# Designing a minibinder against an Acinetobacter BetR domain protein

The target is a transcription regulator BetR N-terminal domain-containing protein from Acinetobacter, and the sequence used may be just one domain of it. The site of interest spans helices and loops from two separate stretches of the chain.

Target sequence: MNTRTDKAKLDFAQRLHKGMDLAGYPVRGRARVLSREFEISDKGAGKWLNGEAIPETSKIPHLAKFLKVNAEWLLTGIDNSNVEPKPLEEFSVDKLKNQDIQDLVESLIILEMKGKLSKNLIEAINAVIRLNQDL

Starting minibinder, 85 residues: SSELLRRLEAFERKFRREGDEEALDLARRLADALEAFEEGELNRNERKYARVQIQRYFVARAGRPIDPEFSQLNYELYKLFKENQ

In silico complex, binder last:
Amino acid sequence: MNTRTDKAKLDFAQRLHKGMDLAGYPVRGRARVLSREFEISDKGAGKWLNGEAIPETSKIPHLAKFLKVNAEWLLTGIDNSNVEPKPLEEFSVDKLKNQDIQDLVESLIILEMKGKLSKNLIEAINAVIRLNQDL
Amino acid sequence: SSELLRRLEAFERKFRREGDEEALDLARRLADALEAFEEGELNRNERKYARVQIQRYFVARAGRPIDPEFSQLNYELYKLFKENQ
């Protein structure tokens, strides 16, 4: 087989796996995720992941949008901005560096999920915070 | 459990009909994670990532209504993925 073509397929598979890592997909079942999104066979999606084939160029924009990565980087490995792919910037508890702060924010989110983060509770929390801002 | 997955699949259909892309994306991710979890193939980092996706969703939707049944389902999955790490 042509070693340059084989390398391109393997390099694409590595970027595809990296894109799926960044998008948060478990390693198990990636072929099924892709086959569902692109309406292709599991075997066909598996070939992309195993470095046996590269998707048609027409599929690259959709795949890049799905994984939230740069399409040129996904296809070629070259980032026209010299910036690594990353998700859109948004608040996230896992970006807080202090474990005690992470635990506090997690507790608030759990209360919200349970429908127990009432306006009165929020006001009480804010009142305590305001007291400490004056110290 | 197959009961949690059935509930997720129902919400996938609902969110697809409504065009709620953010909620649909979360429901699909949780279904994929739950399937891997039930097969013993969702590792500690992957369980944490699923929990982070739930957190991000609730933070992003702050001040907007969320279906209470979907909120409860997210809480049950959050607990499941945390208690088994």
């Amino acid at each position: 087989m042509n070693t340059r073509t084989d390398k391109a397929k393997l390099d694409f598979a590595q970027r595809l796996h990296k894109g799926m890592d960044l998008a948060g997909y478990p390693v198990r079942g990636r072929a099924r995720v892709l086959s569902r999104e692109f309406e292709i066979s599991d075997k066909g999606a598996g070939k992309w992941l195993n470095g046996e084939a590269i998707p048609e160029t027409s599929k690259i924009p959709h795949l890049a949008k799905f994984l939230k990565v740069n399409a040129e980087w996904l296809l070629t490995g070259i980032d026209n901005s010299n910036v690594e792919p990353k998700p859109l910037e948004e608040f996230s508890v896992d970006k807080l560096k202090n474990q005690d702060i992470q635990d506090l924010v997690e507790s608030l989110i759990i209360l919200e999920m349970k429908g127990k983060l009432s306006k009165n509770l929020i006001e009480a929390i804010n009142a305590v915070i305001r007291l400490n801002q004056d110290l | 459990s197959s009961e949690l997955l059935r509930r997720l699949e129902a919400f996938e259909r609902k969110f697809r009909r409504e065009g709620d892309e953010e909620a649909l994306d979360l429901a699909r991710r949780l279904a994929d994670a739950l399937e891997a979890f039930e097969e013993g193939e969702l590792n500690r980092n992957e369980r944490k990532y699923a929990r982070v996706q739930i957190q991000r969703y609730f933070v992003a939707r702050a001040g907007r209504p969320i279906d209470p049944e979907f909120s409860q389902l997210n809480y049950e999955l959050y607990k499941l993925f945390k208690e088994n790490q």

All structures and outcomes here come from a structural model, so they are plausible predictions that no measurement has verified. Each candidate is built from the current lead, initially the starting design, and compared with it.

## Binder helices 3 and 4

Q: What does Y75D do in binder helix 4?

A: It ranks worse and is discarded. Neither this candidate nor the starting design docks convincingly, so contacts cannot explain the difference.

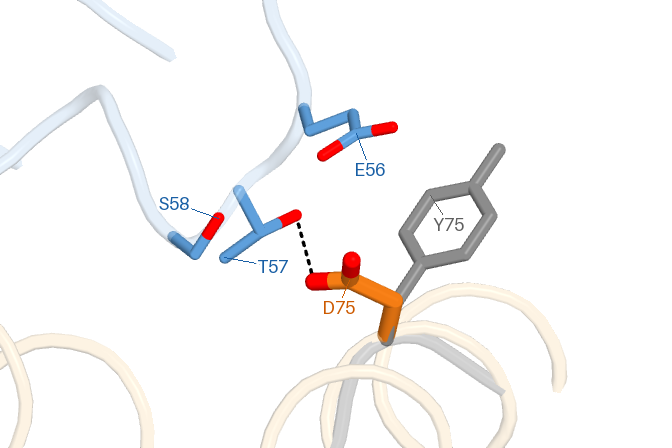
Y75D near target E56, T57 and S58, with the old binder laid onto the new pose, the old side chain gray, the new one orange and target residues blue. Here and below, any dashes link polar atoms that lie close in one sampled model; the description keeps to bonds found in a majority of the models.

Q: How does F58Y/V59I/S71K, spanning helices 3 and 4, compare?

A: It comes out ahead in the prediction and becomes the current lead. The binder now has a defined placement: its Y58 lies against target I109, E112 and M113, and its I59 against target F91 and I109. Binder K71 forms a salt bridge with target E112 and leans on M113. Covering a hydrophobic patch while pairing a neighbouring charge probably helps, though no single mutation can take the credit.

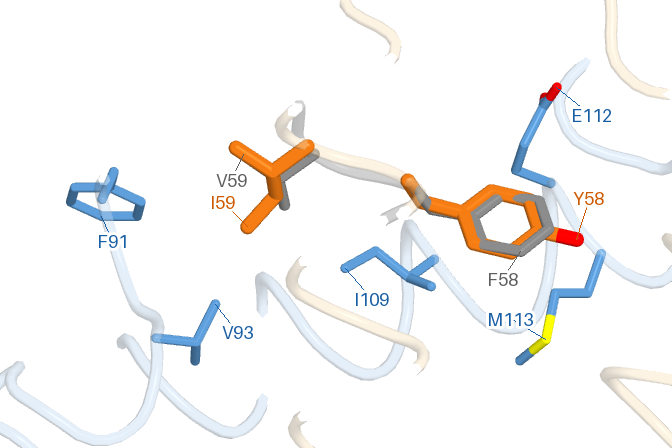
F58Y/V59I with target F91, V93, I109, E112 and M113.

## Binder helix 2, its adjoining loop and the surrounding helices

Q: What follows from E39A in helix 2?

A: The predicted effect is positive, and A39 is carried forward. Binder E39 forms a salt bridge with target R28, whereas alanine simply rests against that arginine. Binder E41 also pairs with target R28, so a second acid may be redundant or crowd the first.

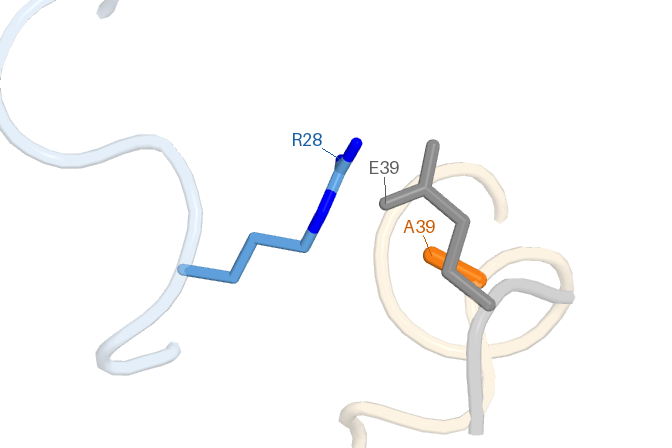
E39A beside target R28.

Q: How does E41Q/R56Y fare, in the loop after helix 2 and in helix 3?

A: It ranks far worse and is dropped, with no reliable binding geometry. Glutamine lacks the charge that pairs binder E41 with target R28, while binder R56 only grazes target E90, F91 and S92 in the current lead. The lost salt bridge is a plausible cause, but the tyrosine may also interfere.

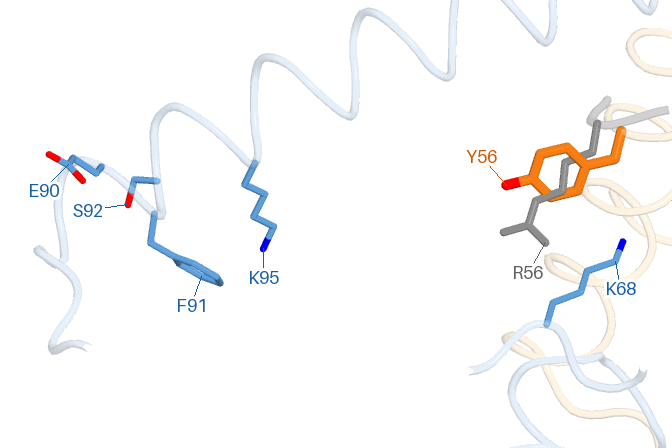
R56Y with target K68, E90, F91, S92 and K95.

Q: What about L42M in the same loop?

A: The modelled interaction gets weaker, so leucine stays. Binder L42 sits against target P26, which methionine hardly reaches. Binder A36 gains contact with that proline, apparently without compensating. Leucine's shape may simply fit the ring better.

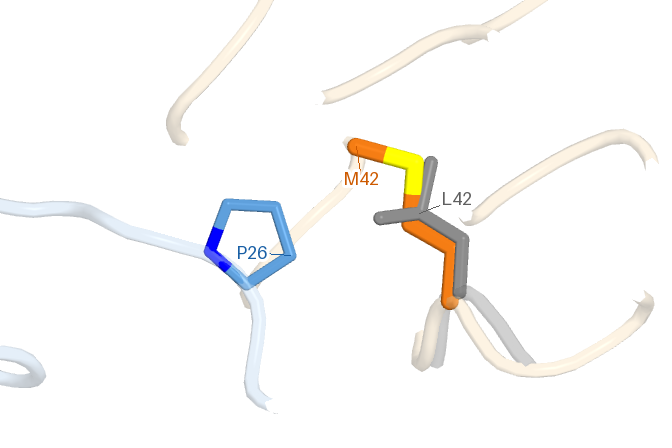
L42M beside target P26.

Q: What happens with D32E/E41I/Q55K/K71G, spread from helix 2 to helix 4?

A: The predicted effect is strongly negative, and the current lead stands. The candidate has no settled placement. Its mutations alter the binder's salt-bridge partners for target R36, R28 and E112, and put a charge where binder Q55 meets hydrophobic target I109. Any of these could be responsible.

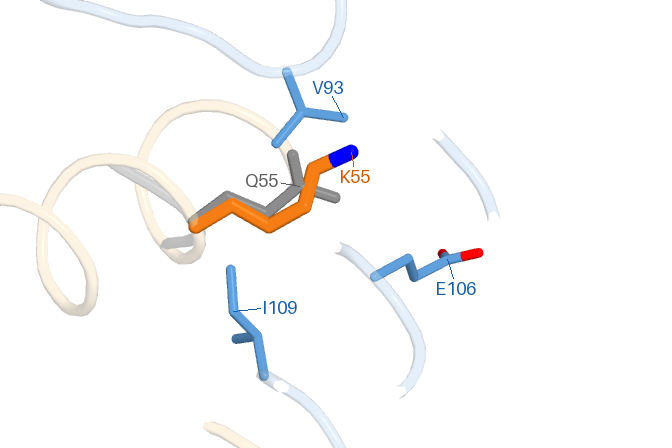
Q55K laid onto the earlier design's pose, with target V93, E106 and I109.

Q: Where does R29F/K71I, in helices 2 and 4, rank?

A: Far worse, so it is set aside. Binder R29 hydrogen-bonds to the backbone of target A23 and lies against Y25, while binder K71 pairs with target E112. Hydrophobic replacements cannot supply those polar bonds, which may be why the model no longer places the binder reliably.

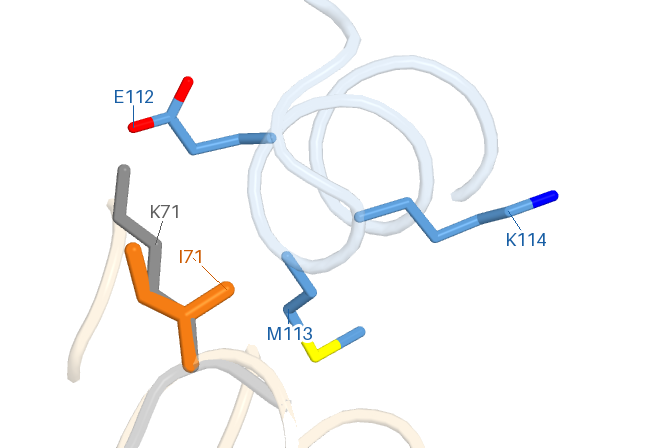
K71I laid onto the earlier design's pose, with target E112, M113 and K114.

Q: What does R16K/A33S do in helices 1 and 2?

A: It is expected to enhance affinity, and both mutations are kept. The contacts do not explain why: before and after, binder position 16 has no lasting target contact and position 33 only brushes target P26.

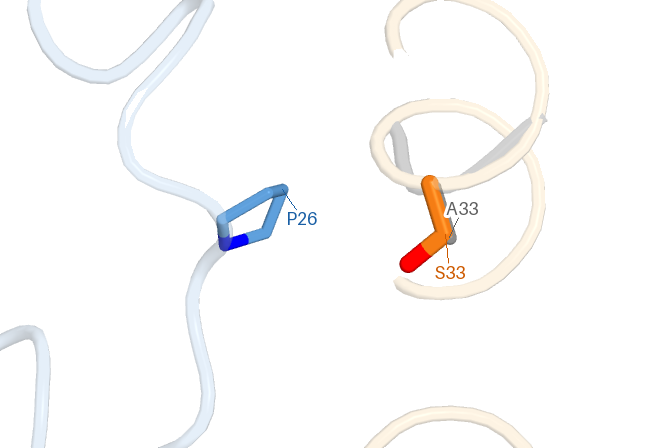
A33S beside target P26.

Q: How does the loop respond to E41L/L42I?

A: The modelled interaction gets much weaker, and the candidate is rejected. Binder L41 loses the salt bridge and only skims target R28, while I42 no longer holds target P26. Binder A36 and A39 also lose contact with target R28, suggesting that this loop helps seat the end of helix 2.

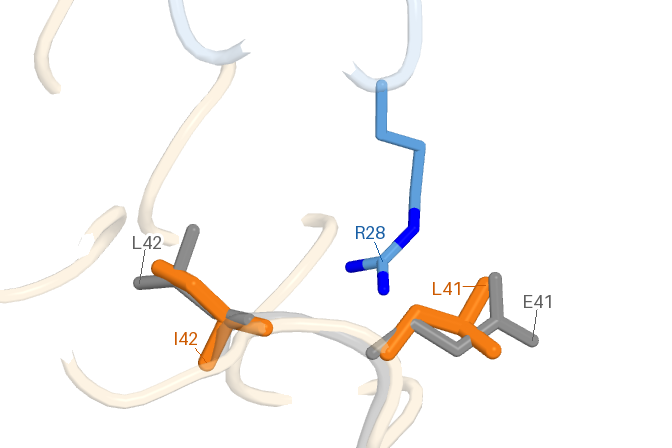
E41L/L42I with target R28, the old binder laid onto the new pose.

Q: What is the effect of binder R28K/A36S/E46R, in helices 2 and 3?

A: It comes out far behind in the prediction and is not kept. In the current lead, binder R28 lies against target R36 despite their like charges, binder A36 meets target P26 and R28, and binder E46 rests on target P26 while hydrogen-bonding to the V27 backbone. The candidate's placement is uncertain. Reversing the charge at 46 or adding polarity at 36 could disturb the fit against this target loop.

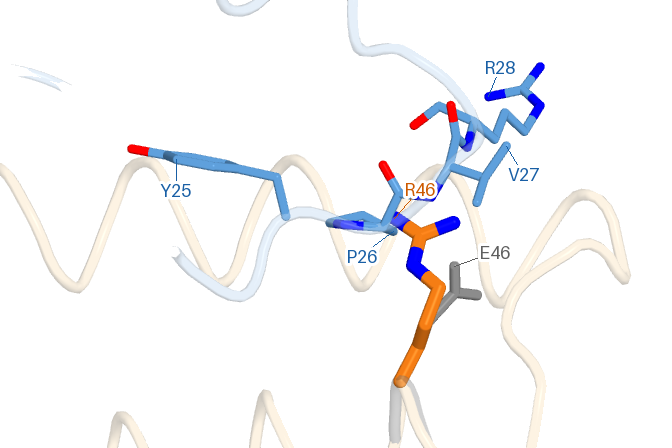
E46R laid onto the earlier design's pose, with target Y25, P26, V27 and R28.

## Around target M113

Q: How does S33W/I59V/K71Y/Y75W, across helices 2 to 4, perform?

A: It ranks far worse and is discarded, lacking a dependable docked structure. Valine shortens the binder side chain facing target I109, and tyrosine cannot form a salt bridge with target E112. The tryptophans add bulk near target P26 and where binder Y75 meets target I110, M113 and K114. Crowding is possible, but the causes cannot be separated.

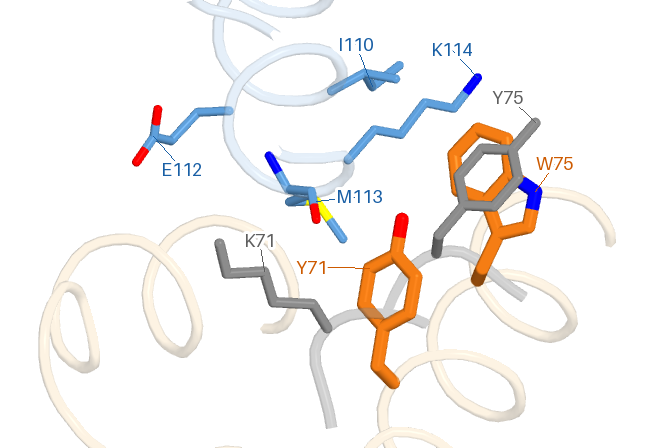
K71Y/Y75W with target I110, E112, M113 and K114.

Q: And Q72R/Y75F, both in helix 4?

A: The predicted effect is about neutral, so the current lead stays. Binder F75 covers target I110, M113 and K114 as tyrosine does, and either residue at 72 only grazes target M113. The ring at 75 seems to matter more than its hydroxyl.

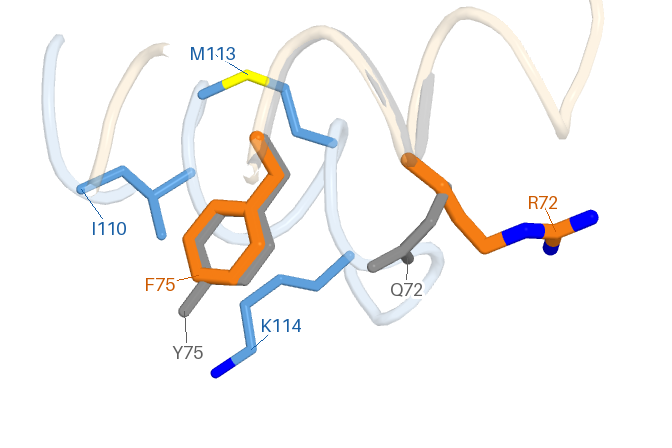
Q72R/Y75F with target I110, M113 and K114.

## Target A23 to V33

Q: What does R29E do in binder helix 2?

A: It is expected to reduce affinity sharply, and arginine is retained. Binder R29 hydrogen-bonds to target Y25 and the A23 backbone while lying against Y25; with glutamate, no clear binding mode emerges. Like the earlier phenylalanine, glutamate cannot donate a side-chain hydrogen bond, suggesting a need for a long donor here.

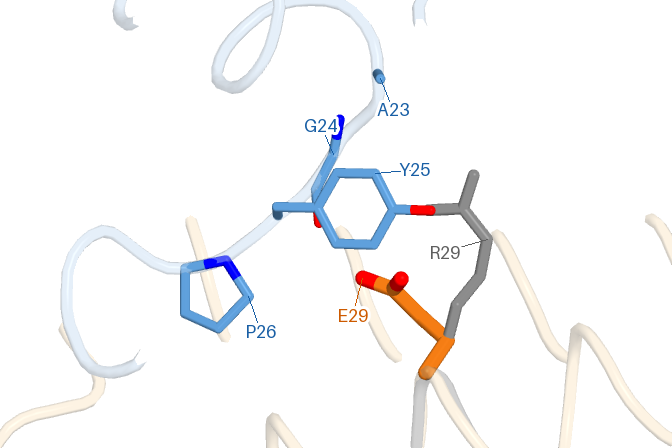
R29E laid onto the earlier design's pose, with target A23, G24, Y25 and P26.

Q: How does A31Q/E35F compare, further along that helix?

A: The modelled interaction gets stronger, making this the current lead. Binder Q31 hydrogen-bonds to target R32, where alanine has no steady contact. Binder F35 gives up a salt bridge with target R32 to lie across R28, G29 and R32, and binder D32 gains contact with target V33. Arginine offers a packing surface as well as a charge, which may suit the ring, although either mutation could drive the gain.

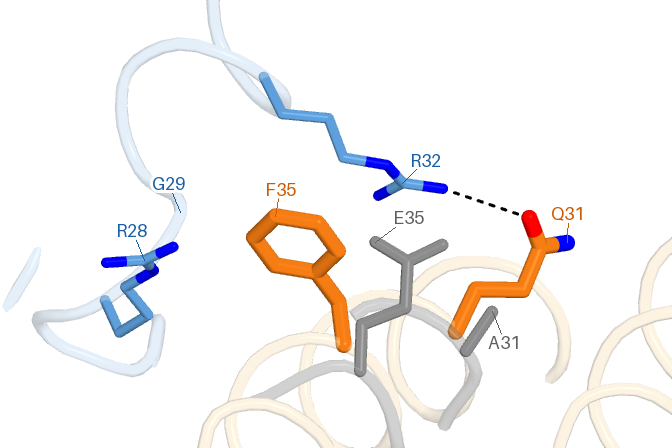
A31Q/E35F with target R28, G29 and R32.

## Along binder helix 3

Q: What comes of E46K/V52F in helix 3?

A: The predicted effect is negative, and neither mutation is kept. Binder position 46 trades target P26 and the V27 backbone for a salt bridge with D21 and packing against G24 and Y25. Binder F52, like valine, touches target D94. Elsewhere, binder K48 pairs with target D94 and binder F35 loses target R32. The new salt bridges apparently do not repay the lost contacts.

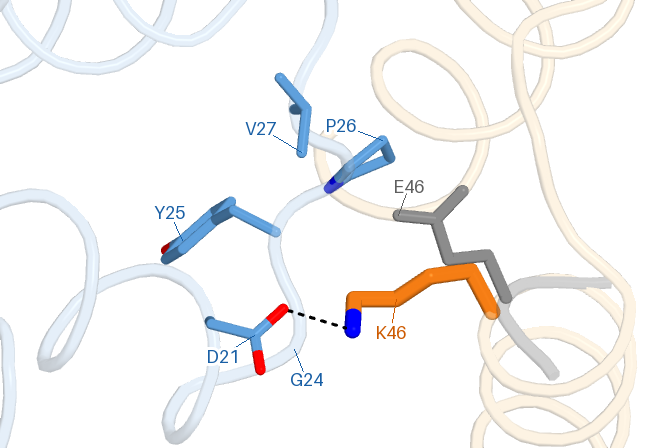
E46K with target D21, G24, Y25, P26 and V27.

Q: How does L5M/E22L/V52L/Y57F fare, across helices 1 to 3?

A: It ranks better and takes over as the current lead. Binder L52 keeps valine's contact with target D94, binder M5 just reaches target R32, and positions 22 and 57 still make no lasting target contact. These small differences leave the gain unexplained.

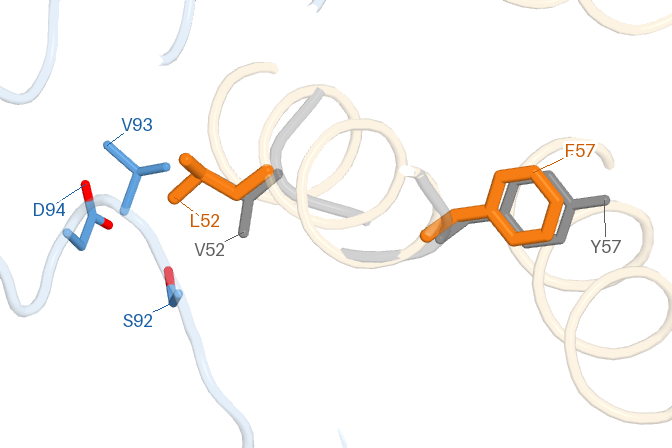
V52L/Y57F with target S92, V93 and D94.

Q: What does F35K/E46P/Y58V do in helices 2 and 3?

A: The modelled interaction gets far weaker, and the candidate, now without a trustworthy placement, is dropped. Lysine brings positive charge to where binder F35 meets target G29 and R32. Proline cannot reproduce the hydrogen bond to target V27, and valine offers less surface than tyrosine to target I109, E112 and M113. Each may contribute.

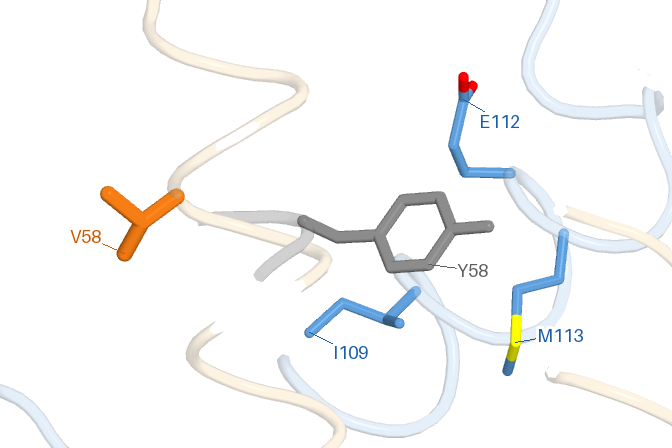
Y58V laid onto the earlier design's pose, with target I109, E112 and M113.

Q: What about R17A/Q53H, in helices 1 and 3?

A: It ranks about the same and is not adopted. Neither original residue steadily contacts the target, and the only addition is a faint touch between binder H53 and target G24.

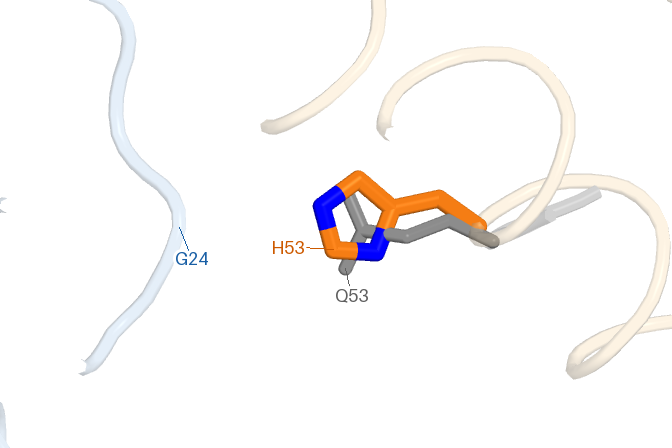
Q53H beside target G24.

## The whole interface

The best design combines F58Y/V59I/S71K, E39A, R16K/A33S, A31Q/E35F and L5M/E22L/V52L/Y57F. It ranks far better than the start, and its interface is predicted with confidence.

Final sequence: SSELMRRLEAFERKFKREGDELALDLARRLQDSLFAFEAGELNRNERKYARLQIQRFYIARAGRPIDPEFKQLNYELYKLFKENQ

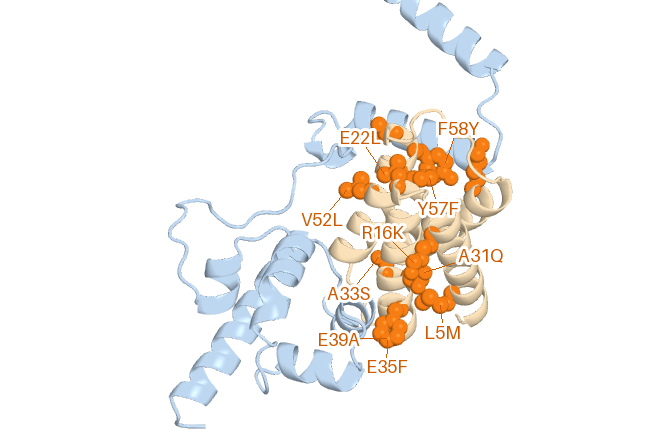
The final complex, with the target pale blue, the binder pale orange and side chains that differ from the start as orange spheres.

The predictions favor a binder that covers two patches. Against target F91, I109, I110 and M113, they favor aromatic and aliphatic side chains: binder Y58, I59, Y78, and tyrosine or phenylalanine at 75. Basic residues line the rim, with binder K71, K82 and R56 pairing with target E112, E106 and E90, respectively.

Against target A23 to R36, they favor hydrogen-bonding side chains at binder R29 and Q31, acids at 32, 41 and 46, small alanines at 36 and 39, a ring at 35 and leucine at 42. Single mutations support the choices at 29, 39 and 42; the rest rely on contacts and combined mutations.

The predictions disfavor an acid at binder position 29 or 75 and methionine at 42. Every candidate that replaces binder E41 or K71 also ranks far worse, though always alongside other mutations. Those two salt bridges look worth preserving, but adding others at the expense of close packing is not favored.